Substitutions in a minibinder against a Streptomyces DUF6415 protein

The target is a DUF6415 family natural product biosynthesis protein from Streptomyces.

Target sequence: MNATAHGAAEQVPEQMLPLDLQTMRETALRALGKGSENLSQEELDSLTRALRGMLALAIPEVTAAADKHPQGDVPRICALVGVEEASRHLRARPVPAASPWAPRQAQRLARSVMALTDHYVNLGGRA

Starting binder: MTKKEREEAVEQIAKLLPWWLKNMSAESADALMDKIKKLSKDELEFFLEVLEKVAKKGDISPHAKALIKKVEKLLAEAKKKE

Backbone model:
Amino acid sequence: MNATAHGAAEQVPEQMLPLDLQTMRETALRALGKGSENLSQEELDSLTRALRGMLALAIPEVTAAADKHPQGDVPRICALVGVEEASRHLRARPVPAASPWAPRQAQRLARSVMALTDHYVNLGGRA
Amino acid sequence: MTKKEREEAVEQIAKLLPWWLKNMSAESADALMDKIKKLSKDELEFFLEVLEKVAKKGDISPHAKALIKKVEKLLAEAKKKE
């Protein structure tokens, strides 16, 4: 079961990317794309929860990737601005799924998810 | 960084930022402005090149357009001090 990385394998990671960028982008596009106005309350609620979870995972990963870059580095600066905005969206009180503002909430979260996937790649992450 | 490496870096970043700049909020533009005020002239020029490349590829938000103008002003101010 668990591989013993006892030096013989010498740091061969099984997963090169901690973030599943394809799934993140696909999920975000459901909130932003054509047909999003046809999502049910249940679908919007499920989508919103998924997007929040993705942001919670992505924020530390993008921050760590940015920290590997010099302070004046353009991709770092842009990524950290995106992280700050995503953090604010996570801290905001969730809007009920029945609210007429629920689609806008999902869209805000989705835009942050898309932004963080782009920033991650710009920082040297892999898709 | 060589001239070729700079052009390649600008192109790579410009390829990967269009979503963000197309959808940039006023809050993100303000936060970005606060961070870039600390940049050197050379760093501001690089940043502007990236922004302009993205703007050429397609629509960007009004907030990103305003950001570009502010970066141009900062760069002009930085050049006056030299």

Every structure and outcome below is a model's prediction, and none has been tested by experiment.

1. What is the call on I13L: keep, cut or indifferent? Cut; predicted binding worsens against the starting design, which is the first incumbent. Ile13, in the binder's first helix, rests against target Pro75, and with leucine the complex cannot be modelled reliably. The two side chains are equal in size and similarly hydrophobic, so the difference may lie in shape: isoleucine branches one carbon closer to the backbone.

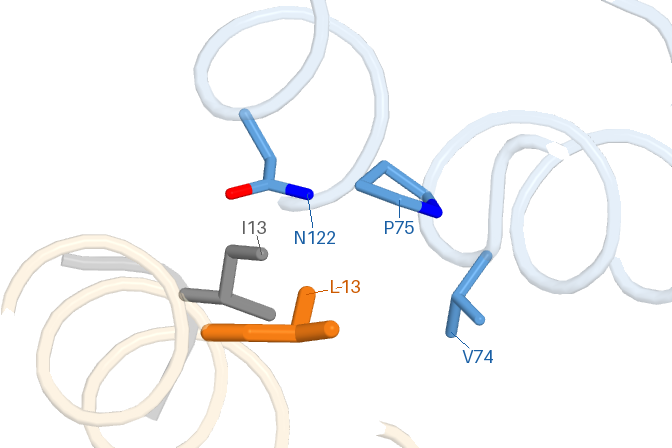
I13L near target Val74, Pro75 and Asn122, with the old side chain in gray, the new one in orange and the target's residues in blue. Each close-up shows one of several predicted models, with close polar atoms joined by dashes; the discussion ignores those that don't recur across predictions.

2. Before W20N goes on an order sheet, is it expected to hurt binding? Yes, predicted binding suffers. Trp20, in the binder's first helix, reaches across target Cys78, Val81, Ala115 and His119, bridging two helical stretches. The asparagine variant has no dependable placement on the target. A small polar amide is probably a poor replacement for a broad ring on this largely nonpolar surface.

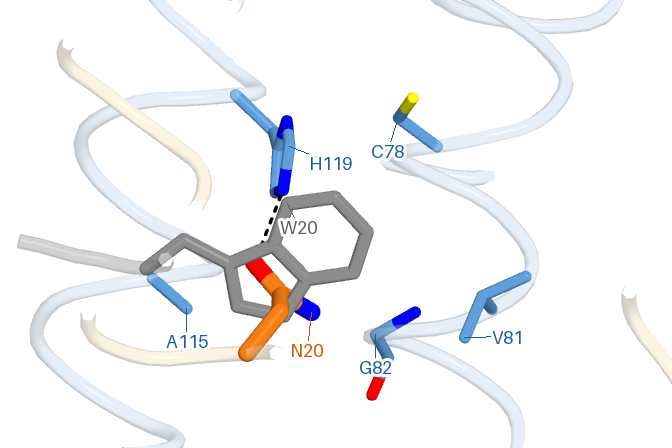
W20N with target Cys78, Val81, Ala115 and His119.

3. Does K35H weaken the binder's modelled hold on the target? No, it is predicted to help greatly, and the variant becomes the incumbent. Lys35, in the binder's second helix, lies along target Ile77 and Val81, whereas histidine keeps only Ile77. Elsewhere, binder Ile13 gains target Val74, binder Trp19 gains target Ala115 and binder Phe47 gains target Ile77, while binder Asn23 eases away from target Arg111. A compact, mostly neutral ring may suit this hydrophobic spot better than a long charged chain, letting the rest of the binder settle more closely.

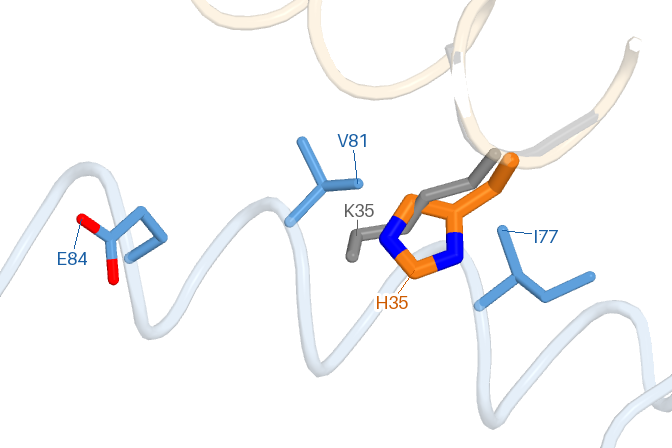
K35H with target Ile77, Val81 and Glu84.

4. How does the N23D variant compare with the incumbent in predicted affinity? It falls far short. Asn23, late in the binder's first helix, only grazes target Arg111, and aspartate instead brushes target Glu85 and Arg108. Binder Leu16 loses target Val121, binder Trp20 loses target His119, and the hydrogen bond from binder Ser25 to target Glu85 disappears. A negative charge near Glu85 could contribute, but the scattered losses suggest that asparagine helps set how this part of the binder sits.

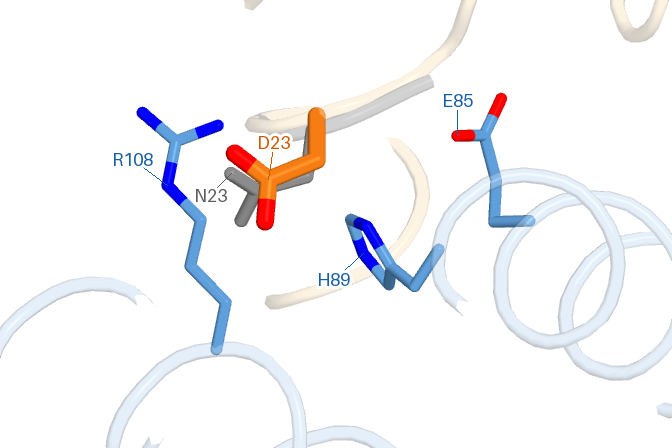
N23D with target Glu85, His89 and Arg108, the old binder laid onto the new pose.

5. Is A31W a predicted upgrade over the incumbent? No, it is a large downgrade. Ala31, in the binder's second helix, sits against target Val81, and with tryptophan no convincing complex emerges. Where a lone methyl group already reaches the target, there is probably no room for a double ring.

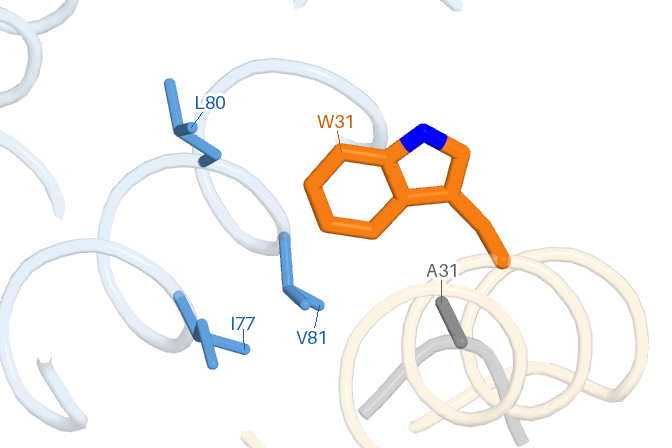
A31W with target Ile77, Leu80 and Val81.

6. Should N23T be kept, cut or regarded with indifference? Cut; predicted binding is much worse. Binder Asn23 has just its light touch on target Arg111, yet threonine leaves the binder's position uncertain. Threonine is neutral, so charge cannot account for both this result and that of aspartate. Asparagine may support the local backbone as the first helix ends, though the contacts do not establish this.

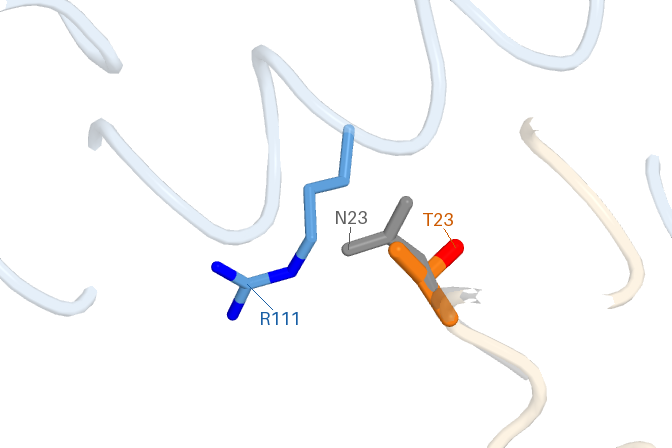
N23T with target Arg111.

7. Would ordering I13N mean giving up predicted affinity? Yes, a great deal. In the incumbent, binder Ile13 covers target Val74 and Pro75. Asparagine keeps Pro75 and forms a hydrogen bond to target Asn122, but lets go of Val74. The polar contact apparently cannot make up for the lost hydrophobic fit. Taken with the leucine result, this suggests that the site favors isoleucine's shape as well as its nonpolar character.

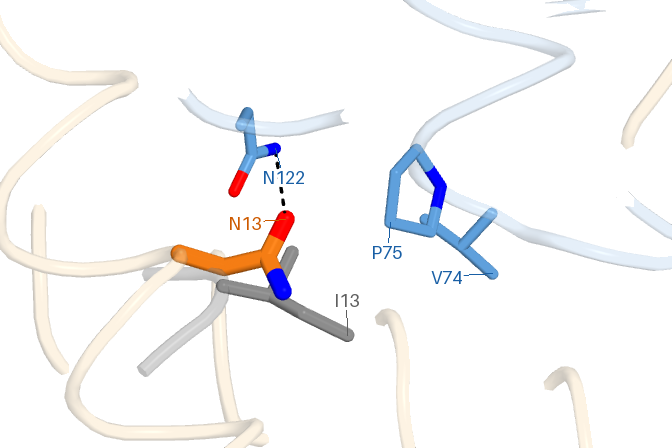
I13N with target Val74, Pro75 and Asn122.

8. Does W20I hurt binding in the model? Yes, predicted binding drops sharply. Binder Trp20 spans target Cys78, Val81 and His119 in the incumbent, while isoleucine meets Asp118 and His119 and leaves the nonpolar pair behind. Binder Leu16 also loses target Val121, and binder Phe47 loses target Cys78. Hydrophobicity alone seems insufficient here: like asparagine, isoleucine lacks the reach and flat face of an aromatic ring.

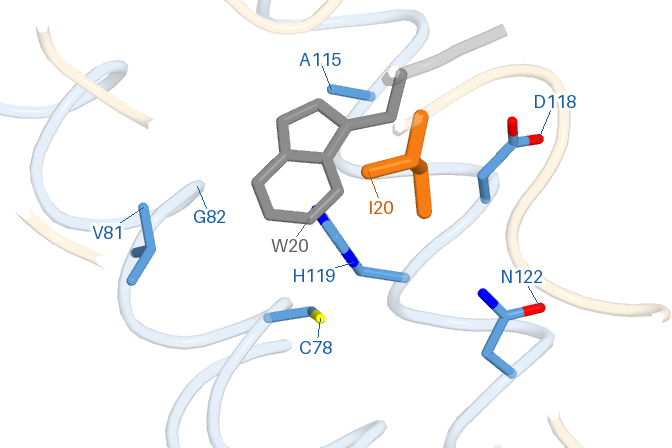
W20I with target Cys78, Val81, Asp118 and His119.

9. Where does L32F stand relative to the incumbent in computed affinity? It stands far below. The binder's Leu32, in its second helix, nestles against target Val81, and the phenylalanine variant cannot be placed with confidence. Both residues are hydrophobic, so the likelier difficulty is fitting a rigid, flat ring into space that suits a branched aliphatic chain.

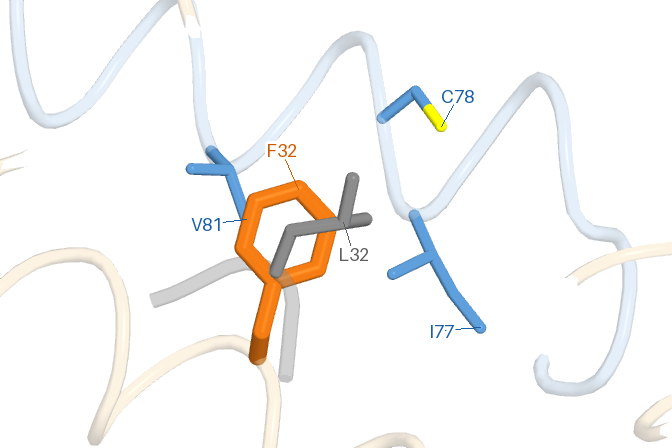
L32F in the binder, with target Ile77, Cys78 and Val81.

10. Is W19F expected to be an upgrade for binding? Yes, it is a predicted upgrade, and the new incumbent carries it together with K35H. Trp19, in the binder's first helix, contacts the target's Leu32, Arg111, Met114 and Ala115, of which phenylalanine retains Arg111 and Met114. Meanwhile, binder Trp20 picks up target Ala115 and binder Asn23 closes on target Arg111, although binder Ser25 loses its hydrogen bond to target Glu85. The smaller ring can still lie against methionine and the nonpolar stem of arginine, and it may give its neighbors room to seat themselves better.

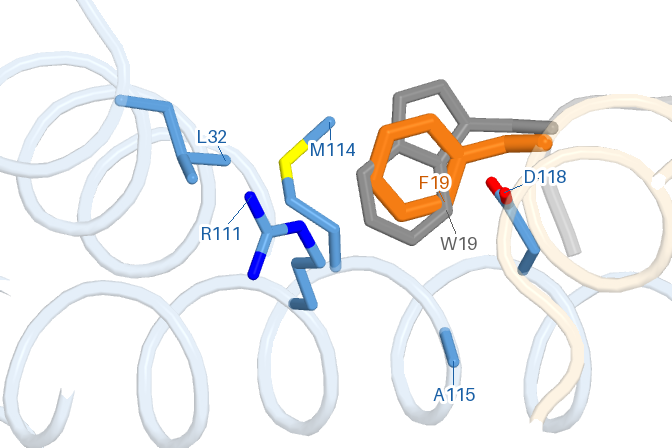
W19F with target Leu32, Arg111, Met114 and Ala115.

11. What is the verdict on F47H: keep, cut or indifferent? Indifferent; predicted binding is flat, so the incumbent stays. Phe47, in the binder's third helix, lies over target Val74, Ile77 and Cys78. Histidine holds Val74 and Ile77 but gives up Cys78, while binder Val50 moves in against Val74. A smaller, more polar ring seems to preserve enough of the packing, perhaps with help from that valine.

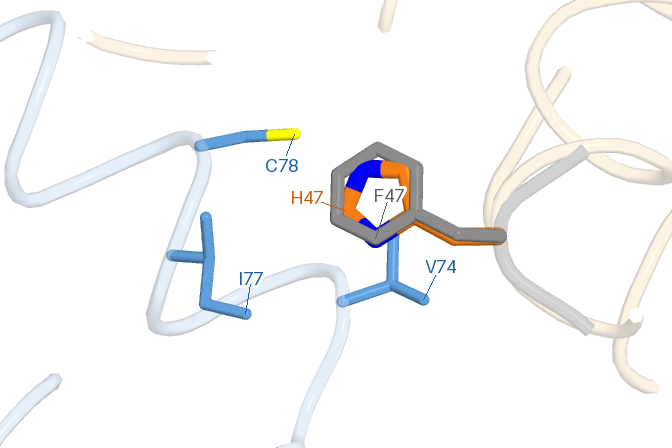
F47H with target Val74, Ile77 and Cys78.

12. If S40N went on the order sheet, would binding be expected to suffer? No, it is essentially neutral in the prediction and is not carried forward. Ser40 lies in the loop between the binder's second and third helices, and neither it nor asparagine makes lasting contact with the target. Exchanging small polar residues away from the interface presumably leaves the fit undisturbed.

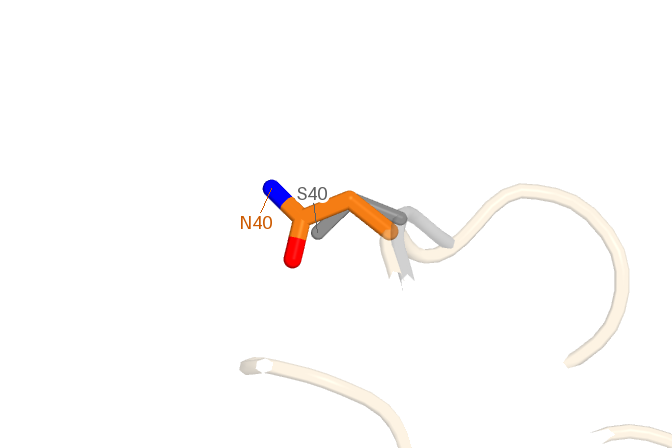
S40N, with no target residue close enough to be drawn.

13. Does E43Q harm the binder's predicted binding? No, it is essentially unchanged, and the incumbent remains. Glu43, in the binder's third helix, just skims target Gly72, as does glutamine. The substitution removes a charge while preserving shape, and that charge seems to matter little at the rim of the site.

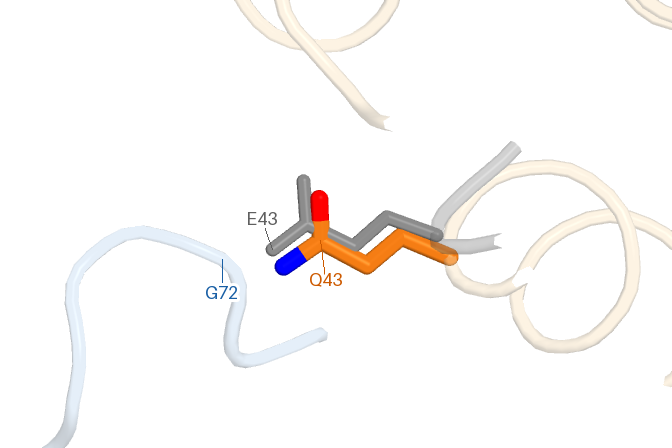
E43Q with target Gly72.

14. How does L39Q measure up to the incumbent in modelled affinity? It matches closely, without displacing it. Leu39, in the loop after the binder's second helix, leans on target Gly72 and Ile77. Glutamine trades that packing for a hydrogen bond to the backbone of Gly72, and the bond between binder Ser25 and target Glu85 returns. The exchange appears about even, plausibly because the target's loop offers a polar backbone partner beside its hydrophobic patch.

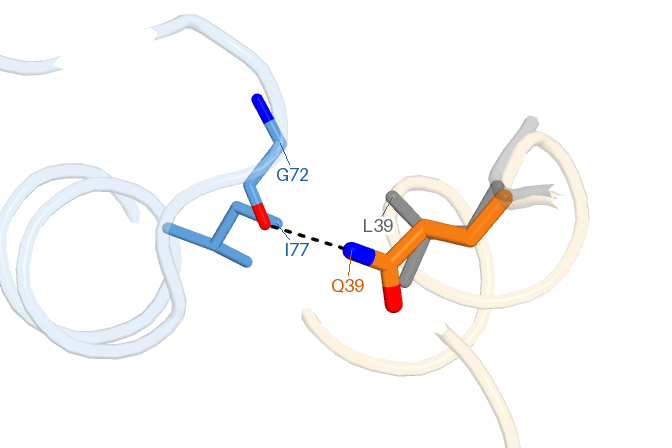
L39Q with target Gly72 and Ile77.

15. Is W20F an upgrade in predicted binding? No, it is a sideways move, and tryptophan stays. Binder Trp20 touches target Cys78, Val81, Ala115 and His119, and phenylalanine retains all but Ala115. Binder Ser25 again regains its hydrogen bond to target Glu85. Set beside the losses with asparagine and isoleucine, this suggests that the position needs an aromatic ring able to stretch from Cys78 and Val81 to His119, and that a single ring is enough.

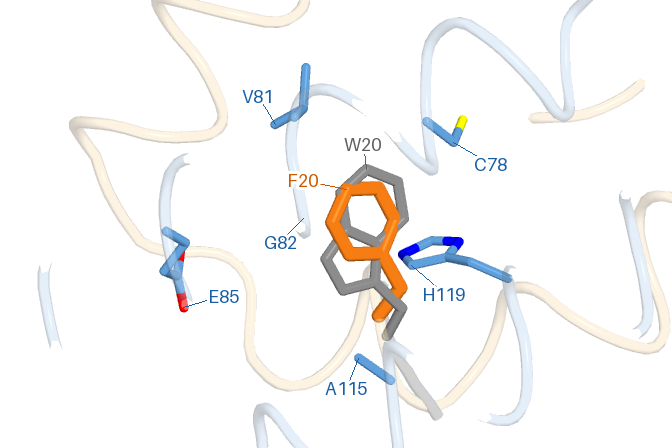
W20F with target Cys78, Val81, Ala115 and His119.

16. Keep, cut or indifferent: which describes L32H? Cut; predicted binding worsens greatly. Histidine replaces the binder leucine that meets target Val81, and the model finds no trustworthy arrangement of the two proteins. A polar ring thus fares poorly here, as the nonpolar ring of phenylalanine did, which points to leucine's aliphatic shape as the feature that matters.

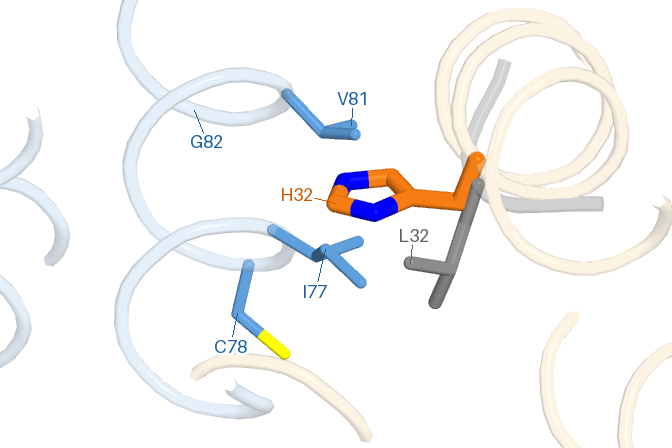
L32H in the binder, with target Ile77, Cys78 and Val81, the variant laid onto the earlier design's pose.

17. Before V50H is ordered, should any harm to binding be expected? Yes, predicted binding suffers badly. Val50, in the binder's third helix, makes only glancing contact with target Val74, yet with histidine the binder has no well-defined position on the target. So faint a contact does not explain the loss. A larger, polar ring might crowd the interface or disturb the packing of the binder's own helices.

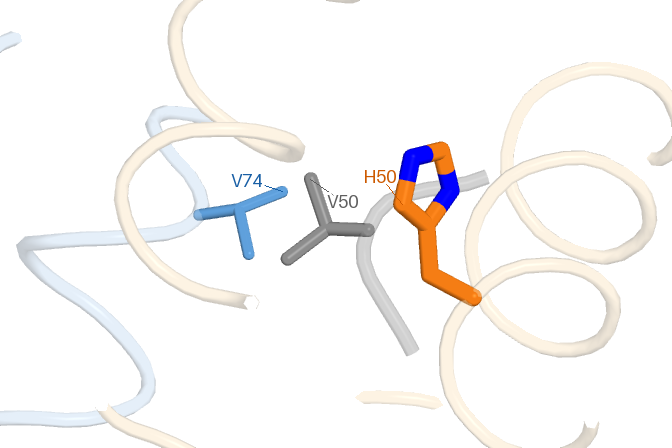
V50H with target Val74.

The best design overall carries K35H and W19F. It is predicted to bind far better than the starting design, and its interface is modelled with confidence.

Final binder: MTKKEREEAVEQIAKLLPFWLKNMSAESADALMDHIKKLSKDELEFFLEVLEKVAKKGDISPHAKALIKKVEKLLAEAKKKE

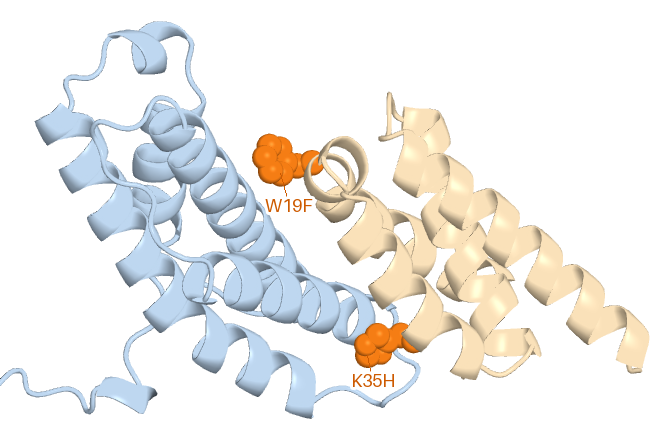
The whole final complex, with the target in pale blue, the binder in pale orange and the side chains changed by W19F and K35H as orange spheres.

The predictions favor a binder that closely covers the target's hydrophobic stretch of Val74, Pro75, Ile77, Cys78 and Val81 while reaching across to the helix running from Arg111 to Asn122. On the binder's first helix, that means isoleucine at 13, phenylalanine in preference to tryptophan at 19, an aromatic ring at 20 and asparagine at 23. On the second, it means a small alanine at 31, leucine at 32 and histidine in preference to lysine at 35. On the third, either phenylalanine or histidine serves at 47, with valine retained at 50. Binder Leu16, Leu17 and Phe46 add packing and binder Ser28 hydrogen-bonds to target Glu85, but these were never varied. Binder positions 39, 40 and 43 tolerate the polar substitutions tried, with no predicted gain.

The predictions disfavor rings at binder positions 31, 32 and 50, losing the ring at 20, and even conservative replacements for Ile13 or Asn23. They also give little reason to chase hydrogen bonds: the one from binder Ser25 to target Glu85 disappears in an improved design and returns without benefit. What this target appears to reward is side chains sized to let the whole hydrophobic face sit snugly.